Side-chain substitutions in a nanobody against an archaeal acylphosphatase-like protein

A protein surface that mixes charged and nonpolar side chains poses a chemical problem. Covering the nonpolar parts releases water and favors association, but covering a charge is costly unless it finds a polar partner. The site considered here, on an acylphosphatase-like domain-containing protein from Archaea, presented such a mixture across helices, loops and a strand.

The target sequence, possibly one domain of the protein, was: MRKAVKIQITGPIQPLFFKRFIKDKADKLNIRGFIREIPTATTDKKIEIFIEGDEPDVNAMAEICKIGPSQSNMRKIEEKTETFQNFRDFKILNN

The starting nanobody (VHH) sequence was: DVQLVESGGGLVQPGGSLRLSCAASGFTYSIFAEGWFRQAPGKEREFIGAIFPSKGFAFYAVSVKGRFTISRDNSKNTLYLQMNSLRPEDTAVYYCAALLRPKTGGISKIDYWGQGTLVTVSS

Structure prediction before any mutation:
């Protein structure tokens, strides 16, 4: 079964390292979508992650995103089921 | 009733190796994700790594990548942590943890924790 999920994470995150970690894991699980930093007015960072693919792989990837590379102190995590977009790969978006 | 029981902790010299086990019992269905955490004295509990049993996929915290390996014997319902090239900073109580199903929305929470097993890396 196909699944798409959007995850937004807010907290004292190191965005470059976090994005590279997520990209690496997404590629290894054949997950498609994107990750990007969302501008904020606070010292906390906000990361948006879109993942899509086979449901078991998306479920695994979503948990990886919520744990992060070193158990980041995430203050807020939002997760929402989304419409499948048919991305061809997983990209880090520069915004 | 559901239990996770760690074993294999002990005293080991720097550079040494140790294998931890986590026996799971009382589960009536498959575990979605299973992993290892550790807590050094005076520090917060730290994620080490996890495996998704149905996929056999494991991932690791940067602090232990290349030195620790997670594996699972599904027939024995037992999770393993092979620790190589141990350092004094690896000294901690090691806990296994289980997540029975994916969590949707909100903050992801671990369903079950083991009691912990102490690993001391010292000369």
């Amino acid at each position: 079964m196909r699944k798409a999920v959007k995850i937004q994470i807010t907290g004292p995150i190191q965005p470059l390292f976090f994005k590279r970690f997520i990209k690496d894991k997404a590629d290894k699980l054949n997950i498609r979508g994107f990750i990007r930093e969302i501008p904020t007015a606070t010292t906390d960072k906000k990361i948006e992650i879109f993942i899509e693919g086979d449901e078991p792989d998306v479920n695994a990837m979503a948990e990886i995103c919520k744990i992060g590379p070193s158990q980041s102190n995430m203050r807020k995590i939002e997760e929402k089921t989304e419409t499948f977009q048919n991305f061809r790969d997983f990209k880090i978006l520069n915004n | 009733d559901v239990q996770l029981v760690e074993s294999g902790g002990g005293l080991v010299q720097p550079g040494g190796s140790l294998r931890l086990s986590c026996a799971a019992s009382g589960f009536t269905y498959s575990i979605f994700a299973e992993g290892w955490f550790r807590q050094a004295p005076g520090k917060e509990r730290e994620f080490i790594g996890a495996i998704f049993p149905s996929k056999g996929f494991a991932f690791y915290a940067v602090s232990v990548k290349g030195r620790f390996t997670i594996s699972r014997d599904n027939s024995k319902n037992t999770l393993y942590l092979q620790m190589n090239s141990l350092r004094p900073e690896d000294t901690a109580v090691y806990y296994c943890a289980a997540l029975l199903r994916p969590k949707t929305g909100g903050i992801s929470k671990i369903d079950y924790w083991g009691q912990g097993t102490l690993v001391t890396v010292s000369s």

All structures and effects on binding described here were inferred by computation, and none was measured. Residues are numbered sequentially along each chain rather than by an antibody scheme. Each variant carried one substitution and was compared with the template, meaning the best design up to that point.

The substitution I110W, in the binder's CDR3 loop, ranked far better than the starting design. The start could not be placed reliably on the target, whereas the variant adopted a defined position in which W110 just grazed target I67. A large ring might support the shape of the loop, but so light a contact did not explain the size of the gain. This variant became the template.

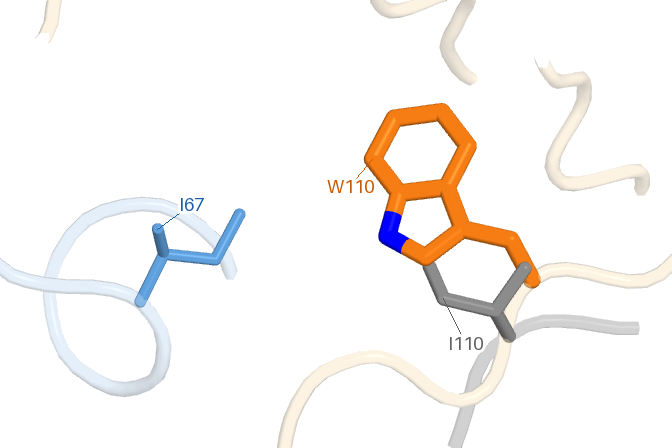
Binder I110W is shown near target I67, with the old side chain in gray, the new one in orange and the target residue in blue. Dashes in these pictures mark polar contacts in a single prediction; the text goes by what most predictions agree on, which may be fewer bonds.

In CDR1, F32K ranked far worse. The phenylalanine had rested against target N59, A60 and E63 along a helix, and with lysine the complex had no dependable arrangement. A flat ring probably covered this stretch in a way that a flexible, charged chain could not, even with a glutamate nearby.

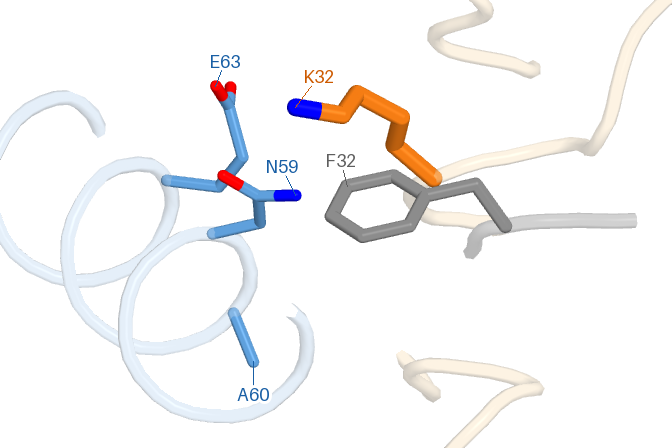
Binder F32K is shown with target N59, A60 and E63.

Reversing a charge in CDR3 with K103E gave a variant that ranked worse. The lysine had made a backbone hydrogen bond to target K66, and the glutamate kept it while adding one to target E63. Repulsion between the new carboxylate and E63 may have outweighed that addition.

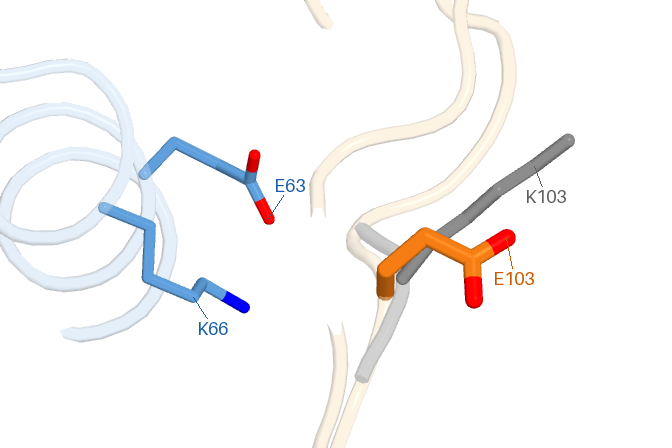
Binder K103E appears beside target E63 and K66.

The CDR2 variant F57L ranked far worse. Phenylalanine had spanned target K28, L29 and I64, but leucine retained only L29. Backbone hydrogen bonds from the binder's framework also disappeared, between F47 and target Q71 and between V62 and target P69, suggesting that the smaller side chain changed how the whole nanobody sat.

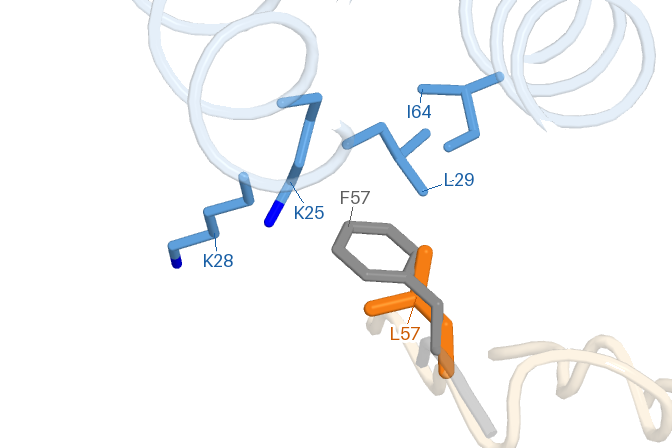
Binder F57L is drawn with target K25, K28, L29 and I64.

With F52I, also in CDR2, the design ranked far worse. F52 had lain over target A60, E63 and I64, and the variant could not be positioned with confidence. Isoleucine is hydrophobic too, so the loss pointed to shape: a ring can lie flat over a small residue such as alanine.

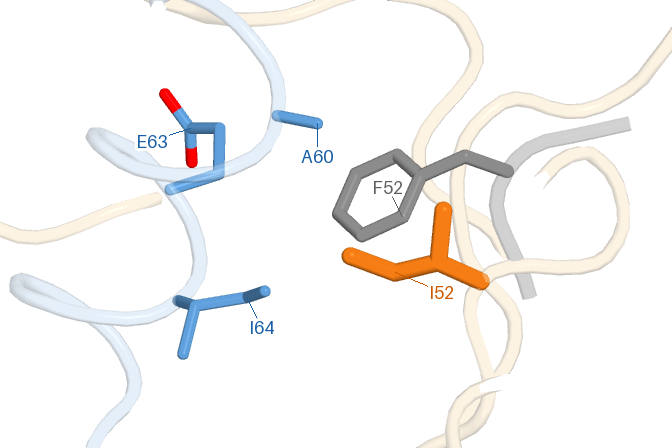
Target A60, E63 and I64 accompany binder F52I.

F59L, further along CDR2, ranked far worse than the template. The ring had contacted target F21, K25, I64 and I67, joining helical segments that are distant in sequence. Leucine yielded no reliable complex, perhaps because it was too small to bridge them.

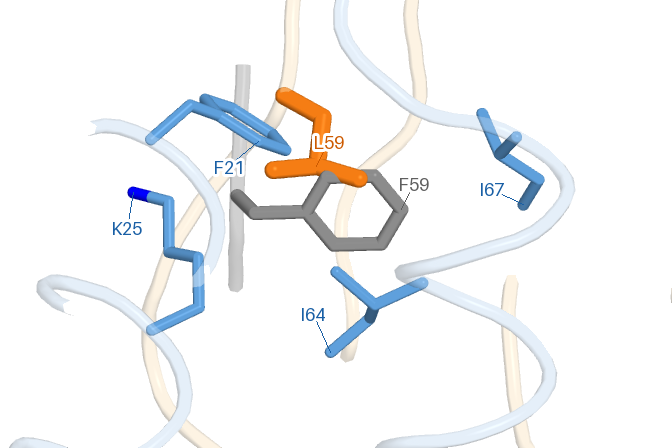
Binder F59L is shown among target F21, K25, I64 and I67.

Placing tyrosine in CDR3 through G105Y produced a far worse ranking. Glycine had brushed target K66 and E79, while tyrosine kept only a faint contact with E79. The added bulk found no real partner and may have prevented a backbone turn that glycine makes easily.

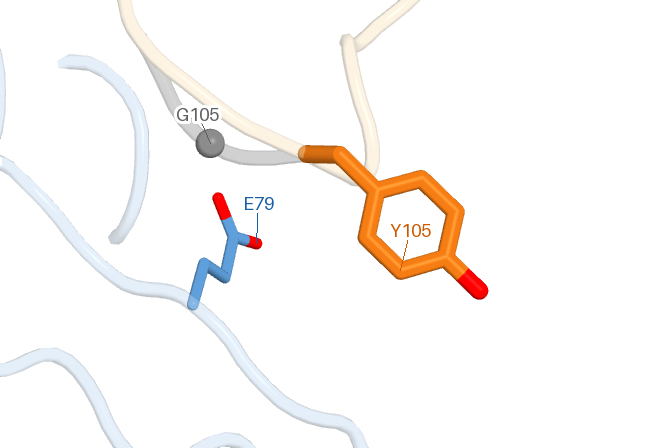
Binder G105Y is shown near target E79, with the old binder superimposed on the new pose.

The variant F59I ranked far worse. In place of the CDR2 ring's contacts with target F21, K25, I64 and I67, there was again no trustworthy placement. Since leucine and isoleucine fared alike, the position seemed to need aromatic size and flatness as well as hydrophobicity.

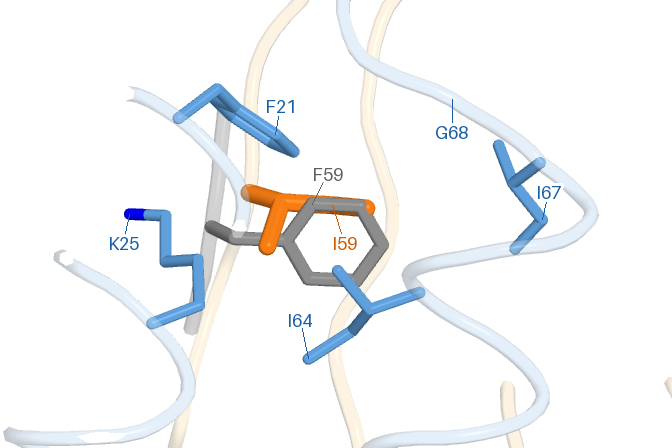
Binder F59I appears with target F21, K25, I64, I67 and G68.

In CDR3, K103S ranked far better. Serine kept the backbone hydrogen bond to target K66 and bonded to target E63 through both backbone and side chain. Elsewhere, binder K55 came against target D57, while binder F47 lost its bond to target Q71. Glutamate at position 103 had made the same backbone bonds, so the likely advantage was a small, neutral hydroxyl able to donate a hydrogen bond to the carboxylate. K103S joined I110W in the template.

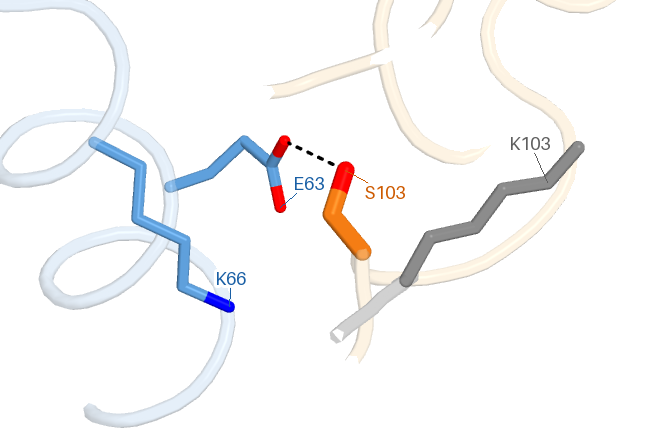
Binder K103S is drawn beside target E63 and K66.

Removing a CDR3 side chain with I107G made the design rank worse. Isoleucine had pressed against target I77 on the strand, which glycine hardly reached. Lost nonpolar contact, and perhaps a looser loop, could account for the decline.

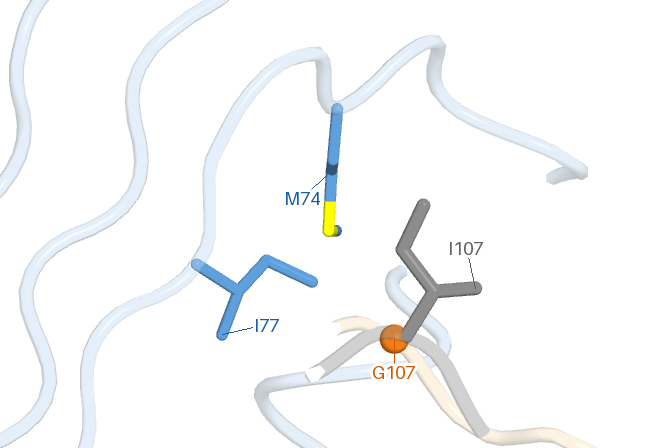
Binder I107G is shown with target M74 and I77.

F57Y added only a hydroxyl to CDR2, and it ranked far worse. Tyrosine still met target K28 and L29 but no longer I64. Binder K55 also parted from target D57, and binder F59 from target F21. The polar tip may have been hard to bury, displacing the ring and its neighbors.

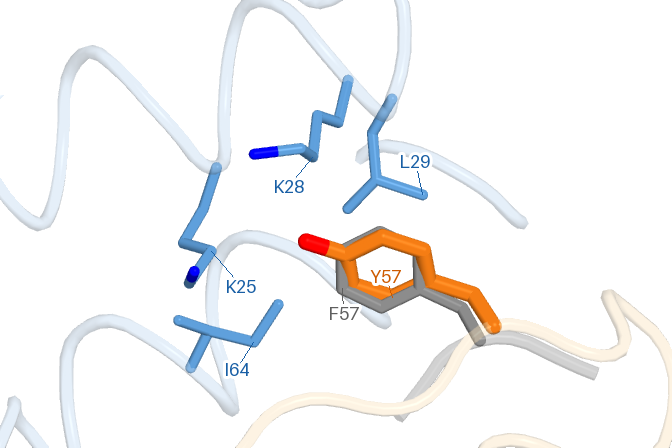
Target K25, K28, L29 and I64 are drawn around binder F57Y.

The CDR3 substitution S108V ranked better. It exchanged serine's hydrogen bond to target E63 for close contact with target K66 and I67. Binder W110 now also settled against I67, and binder F57 reached target K25. With binder S103 already serving E63, a nonpolar group was plausibly worth more here than another hydroxyl. S108V was carried forward in the template.

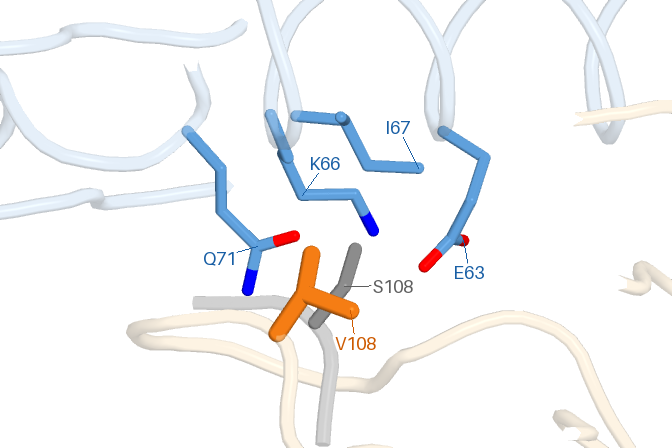
Binder S108V appears with target E63, K66, I67 and Q71.

Enlarging the neighboring residue with I107W gave a far worse ranking. Tryptophan retained the contacts that isoleucine now made with target M74 and I77, and added target R75. However, binder K55 lost its hold on target D57, as did binder W110 on target I67. Accommodating the large ring apparently disturbed the fit elsewhere.

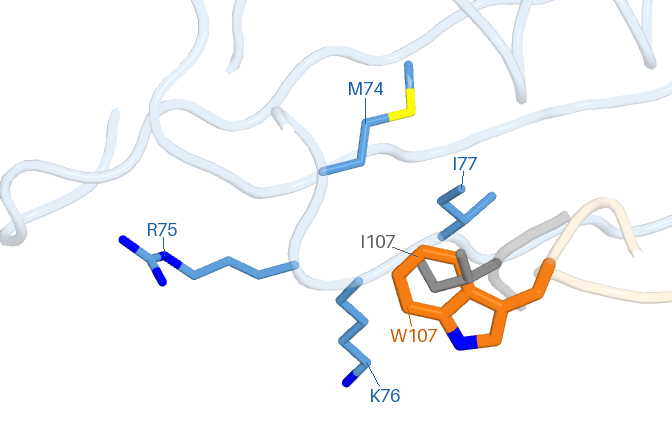
Binder I107W is shown alongside target M74, R75, K76 and I77.

Y29S, in CDR1, ranked about the same, and the template was kept. Neither tyrosine nor serine made a persistent contact with the target, consistent with a position outside the interface.

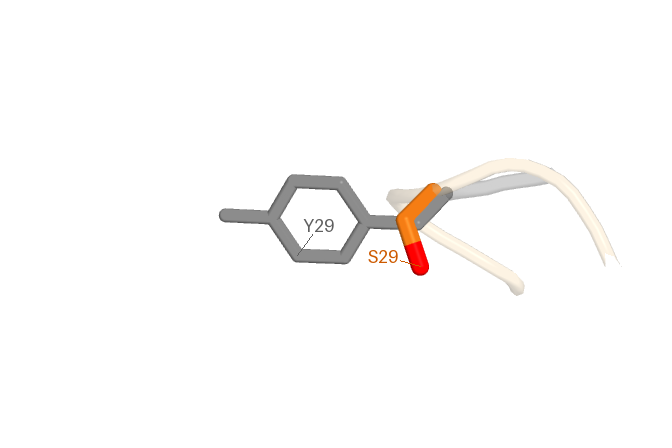
Binder Y29S is shown with no target residue near enough to draw.

The variant carrying G106W in CDR3 ranked worse. Glycine had formed a main-chain hydrogen bond with the backbone of target I77. Tryptophan simply leaned on that residue, and binder I107 lost contact with target M74 and I77. The bulky group probably kept the loop from lying close along the strand.

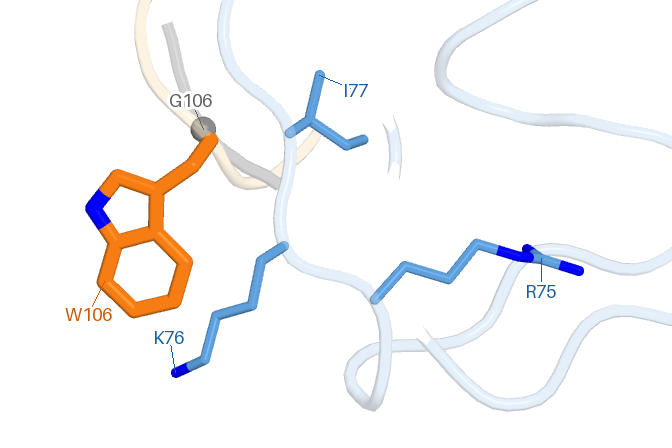
Binder G106W is drawn with target R75, K76 and I77.

Exchanging aromatic residues in CDR3 with W110F left the ranking essentially unchanged. Both rings sat against target I67, which suggested that the smaller one could supply what the original isoleucine had lacked. The template retained tryptophan.

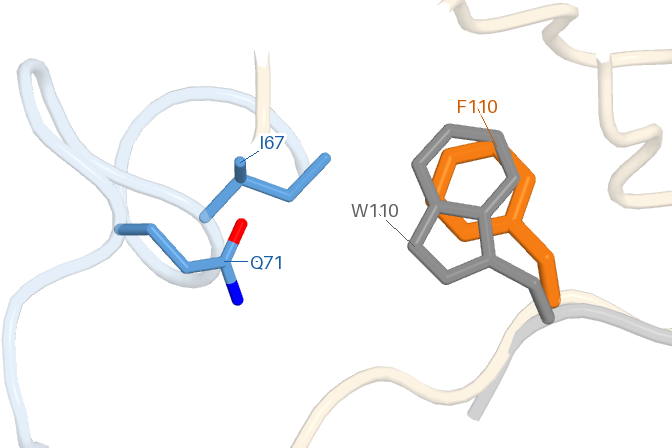
Binder W110F appears near target I67 and Q71.

At the base of CDR3, L99I ranked worse. Leucine had fitted against target E63, which isoleucine only skimmed. Binder V108 gained contact with E63, but binder I107 left target M74 and binder W110 left target I67. Moving the side-chain branch closer to the backbone may have shifted the loop.

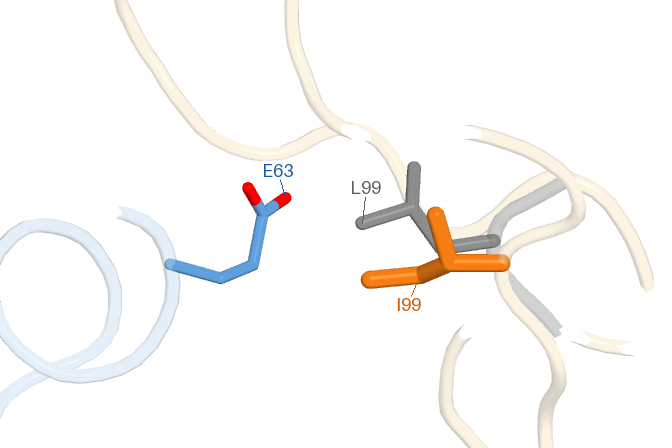
Binder L99I is shown beside target E63.

F57L, repeated on the template that now included K103S and S108V, ranked worse. Of the ring's contacts with target K25, K28, L29 and I64, leucine again preserved only L29. Binder K55 gained contacts with target P56 and A60, which may have made the penalty milder than before.

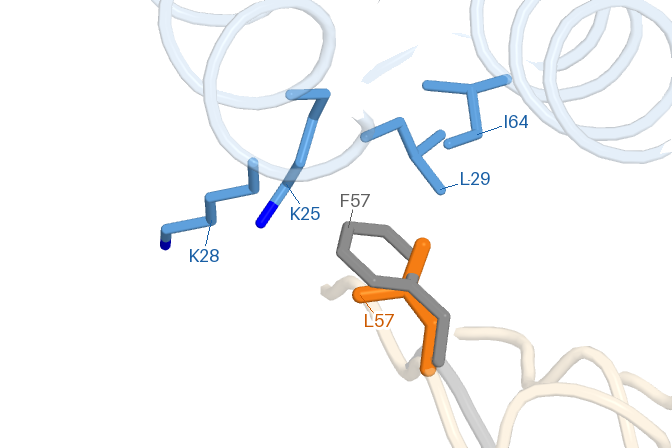
Binder F57L appears among target K25, K28, L29 and I64.

With L99W in CDR3, the ranking was far worse. Leucine's contact with target E63 gave way to a complex whose arrangement was uncertain. Taken with the isoleucine result, this suggested a confined space sensitive to both size and branching.

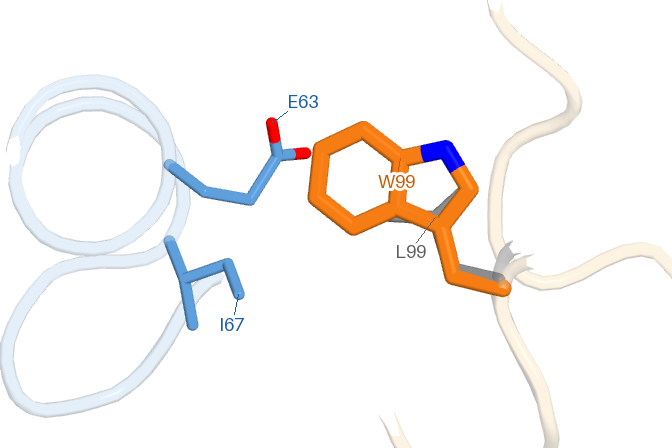
Binder L99W is shown with target E63 and I67, the variant being superimposed on the template's pose.

The best design of the series combined I110W, K103S and S108V. It ranked far better than the start, and its interface was predicted with confidence.

Its sequence was: DVQLVESGGGLVQPGGSLRLSCAASGFTYSIFAEGWFRQAPGKEREFIGAIFPSKGFAFYAVSVKGRFTISRDNSKNTLYLQMNSLRPEDTAVYYCAALLRPSTGGIVKWDYWGQGTLVTVSS

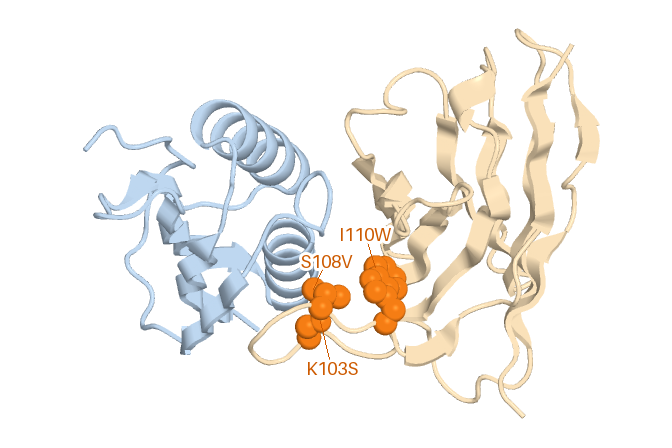
The whole final complex is shown with the target in pale blue, the binder in pale orange and the side chains that differ from the start as orange spheres.

Against this target, the predictions favored a binder that covered the helices with phenylalanines at positions 32, 52, 57 and 59. F32 and F52 lay along the target stretch from N59 to I64, while F57 and F59 linked target I64 to the segment from F21 to L29. Around them, binder K55 formed a salt bridge with target D57, and framework residues F47 and V62 met target I67 and F17, respectively. Binder K65 sat near the like charge of target K25. These surrounding positions were not varied, so their importance remained unknown.

In CDR3, the predictions favored a small hydrogen-bond donor at 103 for target E63, with valine at 108 and tryptophan or phenylalanine at 110 beside target I67. They also preferred leucine at 99, glycines at 105 and 106 next to the strand, and a medium-sized hydrophobic residue at 107 against target M74 and I77. The changes to avoid, by these rankings, were aliphatic or more polar replacements for the four phenylalanines, a charge at 103, and added bulk where CDR3 already fitted closely.